# Review of a minibinder against DNA primase

The target was DNA primase from Eubacteriales, possibly a single domain of it.

Target sequence: MNIFQEVKERVTAKQVAERYGLKVERNGMACCPFHNDKHPSMKIDQNYYCFACGAKGDAVNYVAVLFGLSQFEAAKKIIEDFSLGIPIEQPKRKQNSGFKKIEKVPTKEERIQFVQKKIDGWARDAANVLLRYLRWMEFWKEFYKPETMEAEWHPLFAEALQNESKISYLVDLLMFGTGEEILNFSGMEGRR

Starting binder sequence: NSSPPPAARSSLGGFLYILARILIRVVREHKDVAMPDQRADFREMLRFFISQAEGKEGFEELLRELRELLRALQEMAAADAQ

Backbone model:
Amino acid sequence: MNIFQEVKERVTAKQVAERYGLKVERNGMACCPFHNDKHPSMKIDQNYYCFACGAKGDAVNYVAVLFGLSQFEAAKKIIEDFSLGIPIEQPKRKQNSGFKKIEKVPTKEERIQFVQKKIDGWARDAANVLLRYLRWMEFWKEFYKPETMEAEWHPLFAEALQNESKISYLVDLLMFGTGEEILNFSGMEGRR
Amino acid sequence: NSSPPPAARSSLGGFLYILARILIRVVREHKDVAMPDQRADFREMLRFFISQAEGKEGFEELLRELRELLRALQEMAAADAQ
């Protein structure tokens, strides 16, 4: 059972964002909650995309990022908060009746799926770490902002300006990139 | 010592290495000026990368650096509680 697809069919990113306090204008624009946005720079309808910081995703992803939750926990939160009535149960293992059965050795396909699942889980957890770092960088840009750009910069202000775009790109790759794109990034970064 | 270790040369290990090096630099440079909530987040981030690098060939030095920083932040948290 794919609860993520069922949730995506029932609620939009706009609906979940408004449920959790985002003001969305009639044109579908909003101030992005993932950076310090003074102007509406995020388009949100079925999905969301911020033109200023590049944050993007579907309804489940929006809640996952906003609350620091896994995709599964975010889907569960949406199901509960919207009273969608979608069952949240893990498949129970069926037992063969009446005699011993030798467990099958995993097929090549099953091993490939296991590796892919591990990559996806890792990517989500790493992205959540980087999102916390991005939120601190947005805070540093405001808190340590110099009176003029010619004044001496606080080290954390400089850190935010120098690294925010790279970290934001890595978050986008981890959140929305395919397993192949994520793996290929490591090769490209080694050349730089 | 410009080359990443052999484990980092795998695509996933390389990504892990790059992210962990960024965190190490940030924590090393900024832990003393970070707020307690920031330092708590740094500790959680360090624990994540330690768990991902543990047991992997070639990450012994990376693990030493991560653990050193985690220990330093834990000592700072204990001092703050006094």
């Amino acid at each position: 059972m794919n609860i993520f697809q069922e949730v995506k069919e029932r609620v939009t990113a706009k609906q979940v964002a408004e449920r959790y306090g985002l003001k969305v204008e009639r044109n579908g624009m909003a101030c992005c909650p993932f950076h310090n946005d003074k102007h509406p720079s995020m388009k949100i309808d079925q999905n969301y995309y911020c033109f200023a910081c590049g944050a993007k995703g579907d309804a489940v992803n929006y809640v996952a990022v906003l609350f620091g939750l896994s995709q599964f926990e975010a889907a569960k939160k949406i199901i509960e908060d919207f009273s969608l009535g979608i069952p949240i149960e893990q498949p129970k293992r069926k037992q063969n009746s009446g005699f011993k059965k030798i467990e099958k050795v995993p097929t090549k396909e099953e091993r490939i799926q296991f590796v892919q699942k591990k990559i996806d889980g890792w990517a989500r957890d790493a992205a959540n770490v980087l999102l916390r770092y991005l939120r601190w960088m947005e805070f540093w840009k405001e808190f340590y902002k110099p009176e003029t750009m010619e004044a001496e910069w606080h080290p954390l202000f400089a850190e935010a300006l120098q690294n925010e775009s790279k970290i934001s790109y890595l978050v986008d790759l981890l959140m929305f990139g395919t397993g192949e794109e994520i793996l290929n990034f490591s090769g490209m970064e080694g050349r730089r | 010592n410009s080359s990443p270790p052999p484990a980092a040369r795998s695509s996933l290990g390389g990504f892990l290495y790059i992210l962990a090096r960024i965190l190490i630099r940030v924590v090393r440079e900024h832990k003393d000026v970070a707020m307690p909530d920031q330092r708590a987040d740094f500790r959680e981030m360090l624990r994540f990368f330690i768990s991902q690098a543990e047991g992997k060939e070639g990450f012994e030095e990376l693990l030493r650096e991560l653990r050193e920083l985690l220990r330093a932040l834990q000592e700072m948290a204990a001092a703050d509680a006094q």

All structures here were computed, and every effect on binding is a prediction from those models that has not been tested by experiment.

1. The binder mutation I18Y ranked better than the starting design, and this variant became the incumbent. I18 had rested against the target's E189, whereas the tyrosine lay against target residues L170 and F185. An aromatic ring on those nonpolar side chains was probably a better match than an isoleucine beside a glutamate.

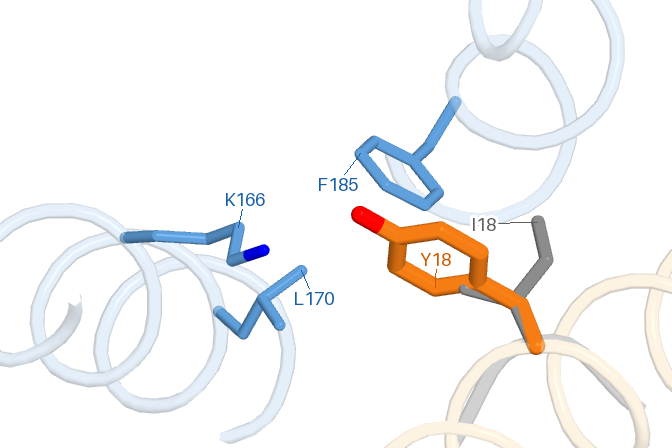
I18Y, with the old side chain in gray, the new one in orange, and target residues K166, L170 and F185 in blue. In every panel, a dashed line is a polar contact in that particular model; the text follows the consensus of the predictions, so the two can differ.

2. A8E, Q38I and E57W together ranked far worse than the incumbent. Binder loop positions 8 and 57 had no lasting contact with the target before or after. Isoleucine at 38 still touched the target's W136 and W140 but could not make the glutamine's hydrogen bond to W140. The binder also shifted, and its M35 left target F143. The missing bond may have mattered, although Q38I was not tested alone.

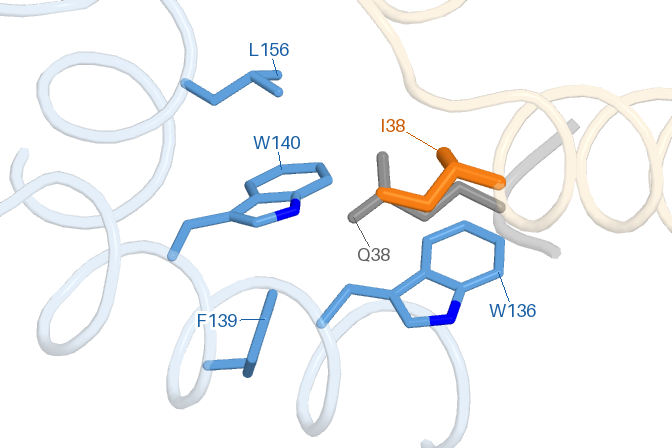
Q38I beside target residues W136, F139, W140 and L156.

3. E44Y left the ranking about the same and was not kept. The binder's glutamate had formed a salt bridge with target R132, and the tyrosine instead leaned on that arginine and on V129. As the pose moved, binder D41 gained a salt bridge to R132 and binder M45 lost touch with it, so gains and losses may have cancelled.

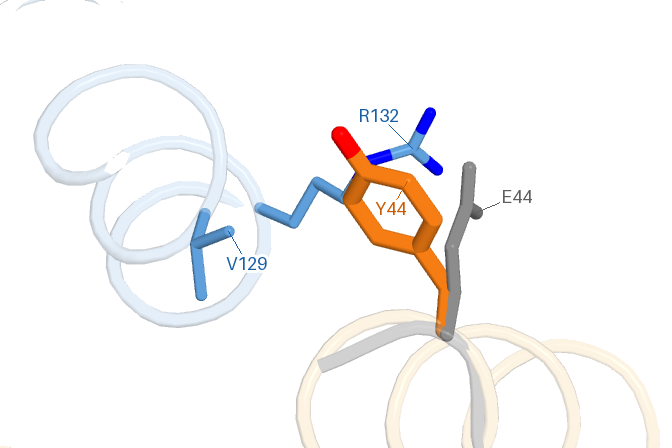
E44Y with target residues V129 and R132.

4. The variant carrying S11L, H30L and F48L ranked far worse. In the incumbent, S11 had touched target L183 and made a backbone hydrogen bond with S186. H30 had met target P155 and L156 while hydrogen bonding to E159, and F48 had covered target D125, A126 and V129. The variant could not be placed reliably on the target. Losing the histidine's bond or the phenylalanine's broad ring could have contributed.

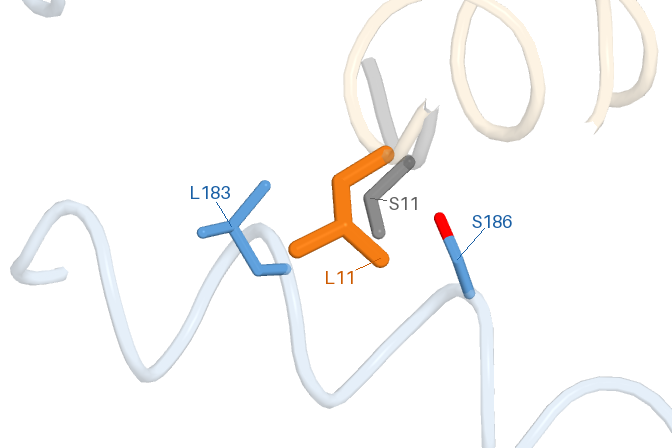
S11L near target residues L183 and S186.

5. Combining I22W, D41R and M45H also ranked far worse. The binder's I22 had contacted target I167, its D41 had hydrogen bonded to target W136, and its M45 had lain across target V129, R132 and Y133. No dependable complex emerged. Extra bulk at 22, a positive charge near target R132 and a polar ring at 45 were all plausible causes.

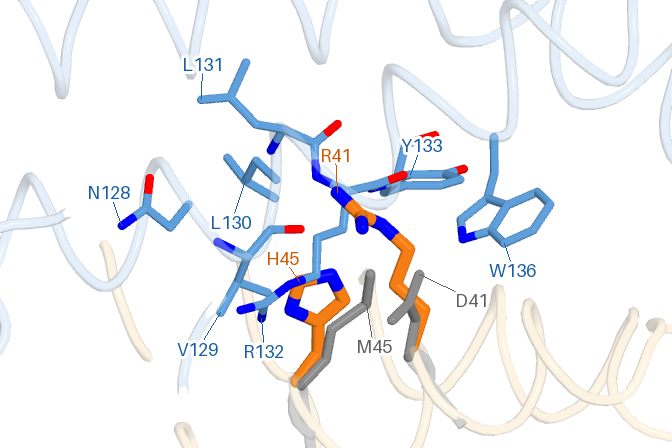
M45H and D41R along target residues N128 to Y133 and W136.

6. With Y18E, the design ranked worse, so the tyrosine stayed. The glutamate gave up the contacts with target L170 and F185 and found no stable partner. In the shifted pose, binder I22 reached target K166, while binder F15 lost target W122. Together with the first variant, this suggested that the patch preferred a large ring to a charged group.

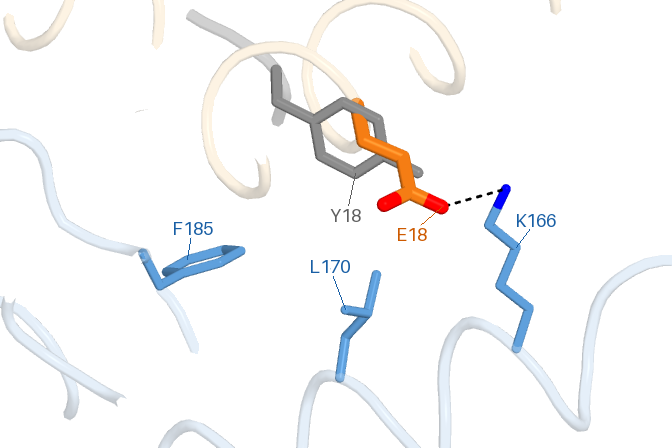
Y18E with target residues K166, L170 and F185.

7. S11I, R25N and F48N, made together, ranked far worse. They replaced the serine beside target L183 and S186, the arginine that paired with target E159, and the ring over target D125, A126 and V129. The binder's placement became uncertain. Asparagine can supply neither a salt bridge nor a wide nonpolar face, which may explain the drop, but no single mutation could be blamed.

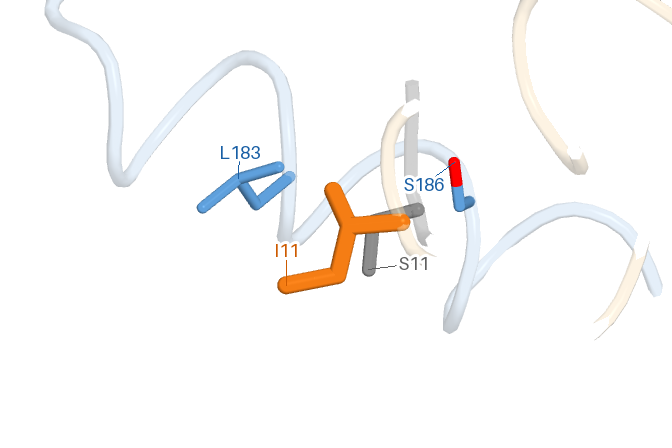
S11I near target residues L183 and S186.

8. The set F15Q, R25W and D41W ranked far worse too. Binder F15 had nestled among target W122, L170, L173, L174, I182 and F185, a hydrophobic setting probably ill suited to glutamine. The tryptophans replaced the side chains that had formed the salt bridge to target E159 and the hydrogen bond to target W136. The model gave no trustworthy arrangement, and these effects could not be separated.

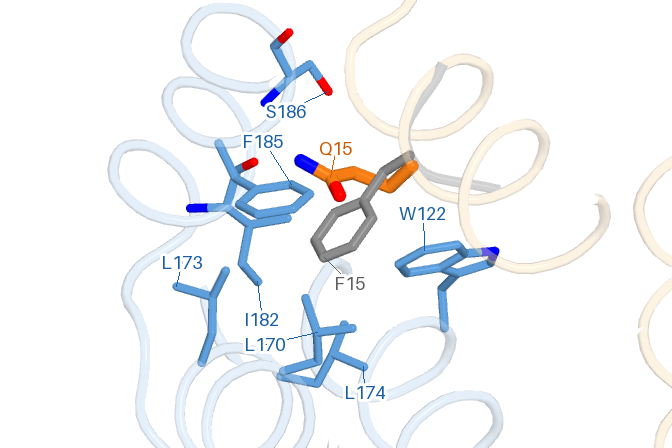
F15Q among target residues W122, L170, L173, L174, I182 and F185.

9. L12Q, V26Y and H30L yielded a variant that ranked far worse. Binder L12 and V26 had made nonpolar contacts with target W122 and Y133, respectively, and binder H30 had hydrogen bonded to target E159. The new pose was too uncertain to interpret. Added polarity at 12, crowding at 26 or the loss of the bond at 30 might each have hurt.

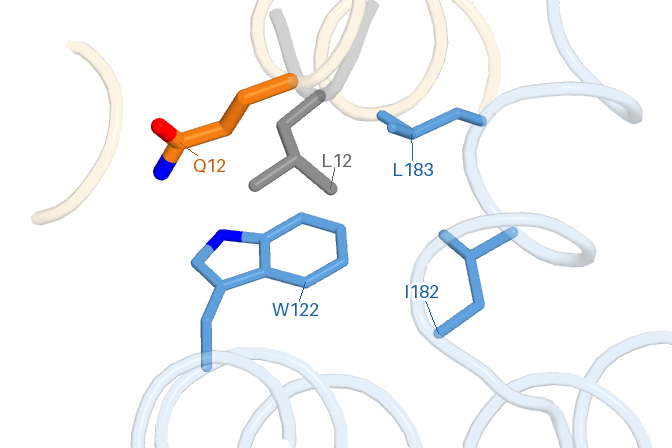
L12Q with target residues W122, I182 and L183.

10. D37I ranked about level with the incumbent and was not carried forward. Aspartate and isoleucine both touched target W136, and binder D41 picked up a salt bridge with target R132. The contact at position 37 apparently depended little on charge.

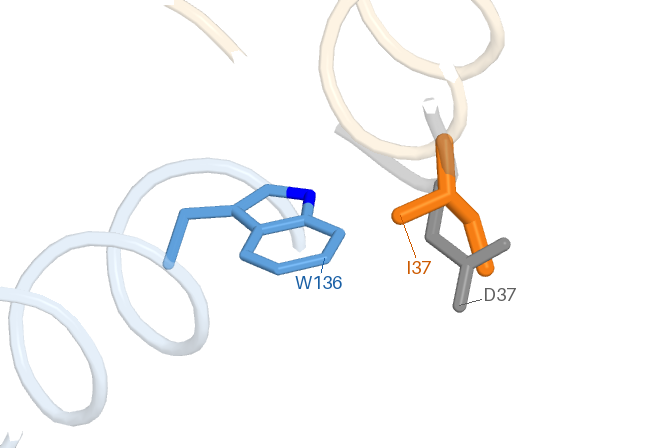
D37I beside target residue W136.

11. On its own, M45E ranked far worse. The methionine had spanned target V129, R132 and Y133, and with glutamate in its place the binder found no convincing position. Although the arginine offered a possible charge partner, burying a carboxylate against valine and tyrosine was probably too costly.

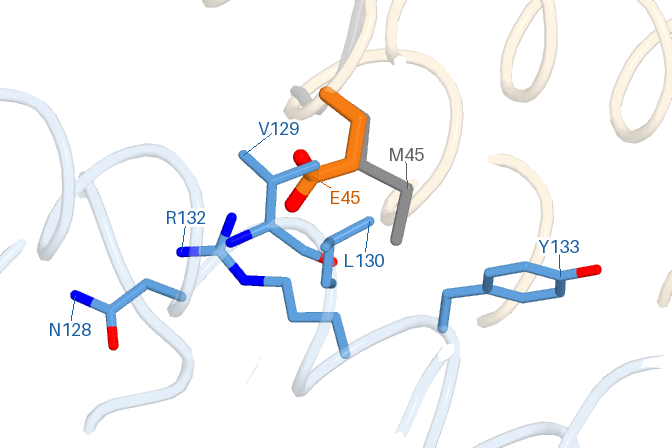
M45E with target residues N128, V129, L130, R132 and Y133.

12. A variant with D41P, E44L and F48L ranked far worse. These positions on the binder's second helix had supplied the hydrogen bond to target W136, the salt bridge to target R132 and the cover over target D125, A126 and V129. No reliable pose remained. Proline may have disturbed the helix, and leucine may have been too small at 48. The salt bridge from 44 was a weaker suspect, since E44Y had given it up at no clear cost.

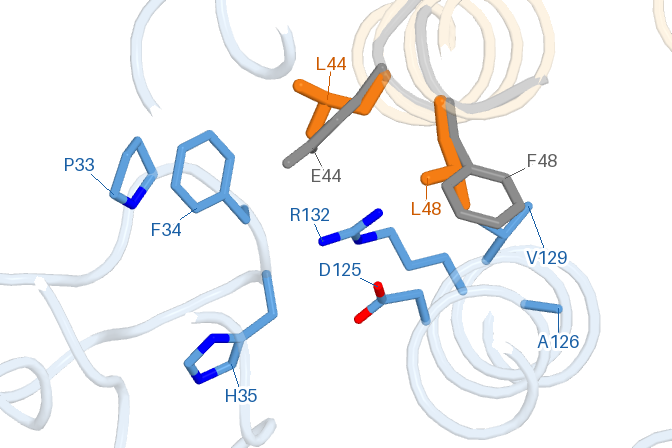
F48L and E44L with target residues including D125, A126, V129 and R132.

13. A34L ranked far better, and this variant took over as the incumbent. The alanine, in the loop between the binder's first and second helices, had made no persistent contact, but leucine reached target W140 and L156. The pose adjusted, bringing binder V33 against target H154 and binder F42 against target Y133 and W140. The larger side chain seemed to fill an unused hydrophobic site and help seat the residues around it.

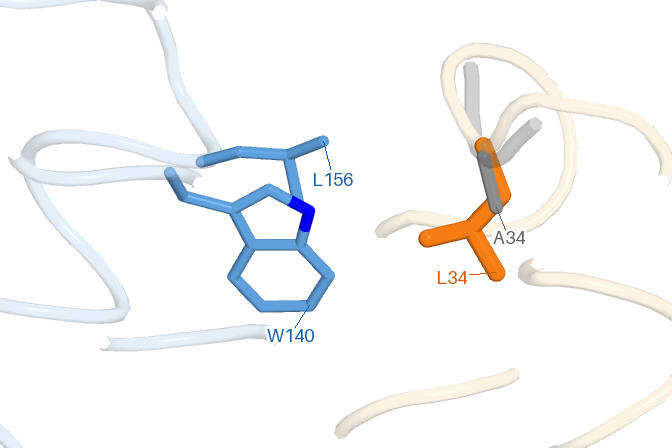
A34L with target residues W140 and L156.

14. Q38W ranked worse than the new incumbent and was dropped. The tryptophan kept the glutamine's contacts with target W136 and W140 and extended to F139, Y144 and L156. However, the hydrogen bond to W140 disappeared, binder M35 lost target F143, and binder D37 lost target W136. Both replacements tried at 38 thus lost that bond and the M35 contact, suggesting that the glutamine's fit mattered more than added nonpolar surface.

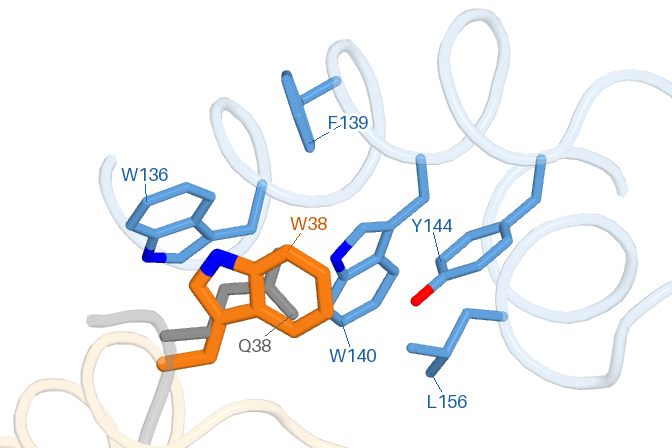
Q38W among target residues W136, F139, W140, Y144 and L156.

15. The ranking was essentially unchanged by S11D, and the incumbent stood. The serine had rested on target L183 and hydrogen bonded to its backbone, while the aspartate only grazed target C53 and L183. That bond therefore appeared to contribute little.

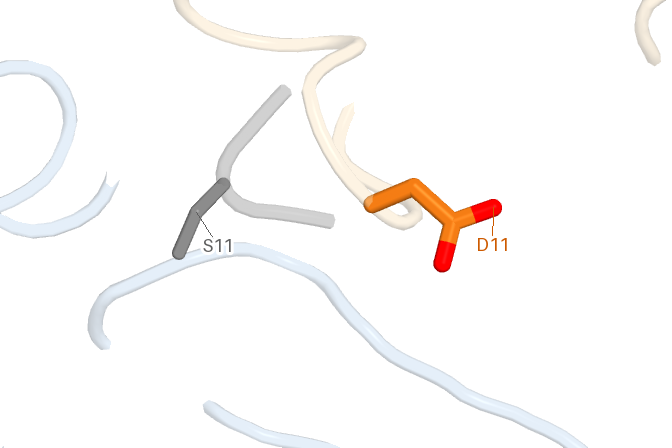
The binder's side chains before and after S11D.

16. F15M, L23I and D37E together ranked better, and all were kept. Methionine at 15 retained target W122 and F185 but gave up L170, L173, L174 and I182. Isoleucine at 23 met target Y133, where leucine had had no consistent partner. Glutamate at 37 stayed against target W136, and binder D41 settled against target R132. The new contacts may have outweighed the losses at 15, but the gain could not be assigned to any one mutation.

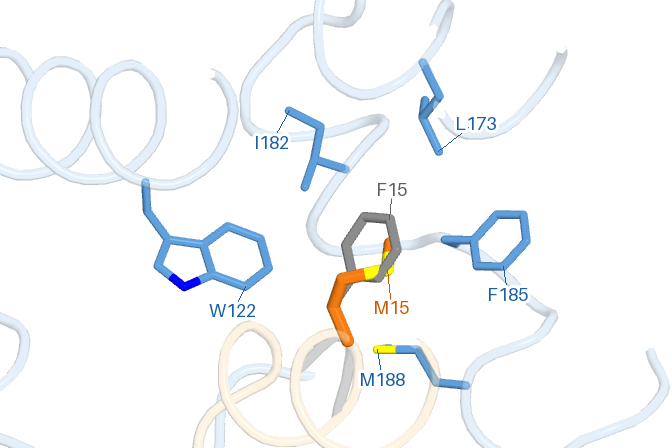
F15M with target residues W122, L173, I182, F185 and M188.

This last variant was the best overall. It carried F15M, I18Y, L23I, A34L and D37E, ranked far better than the start, and had a confidently predicted interface.

Final binder sequence: NSSPPPAARSSLGGMLYYLARIIIRVVREHKDVLMPEQRADFREMLRFFISQAEGKEGFEELLRELRELLRALQEMAAADAQ

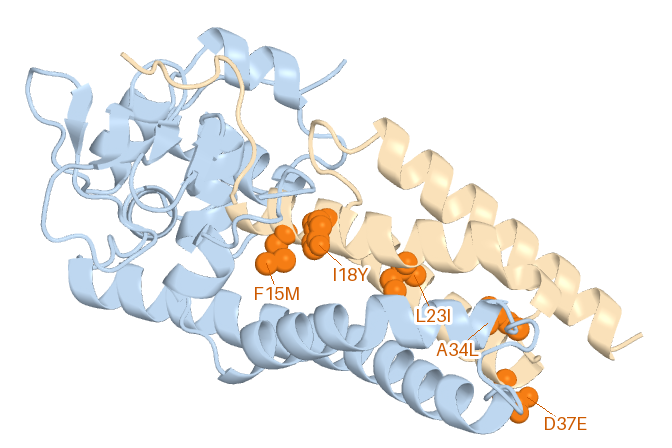
The final complex, with the target in pale blue, the binder in pale orange, and side chains that differ from the start as orange spheres.

The predictions favored a binder that covered the target's aromatic and aliphatic helical surface with nonpolar side chains. The clearest evidence came from single mutations, which supported tyrosine at binder position 18 against target L170 and F185, leucine at 34 against target W140 and L156, and methionine at 45 across target V129, R132 and Y133. In the final model, binder L12, M15 and L16 also gathered around target W122, binder I23, V26 and F42 met target Y133, and binder F48 and F49 covered target V129.

The favored designs also kept several polar pairings: binder R25 and H30 with target E159, binder Q38 with target W140, and binder D41 with target R132 and W136. Of these binder positions, only 38 was changed alone, so the case for the others, as for F48, rested on combined mutations. Binder positions 11, 37 and 44 each tolerated a single substitution without clear gain or loss.

The predictions argued against a negative charge at binder position 18 or 45, and against trading the hydrogen-bonding glutamine at 38 for a bulky ring. Added bulk was favored at 18 and 34, where it reached nonpolar target surface without sacrificing a hydrogen bond.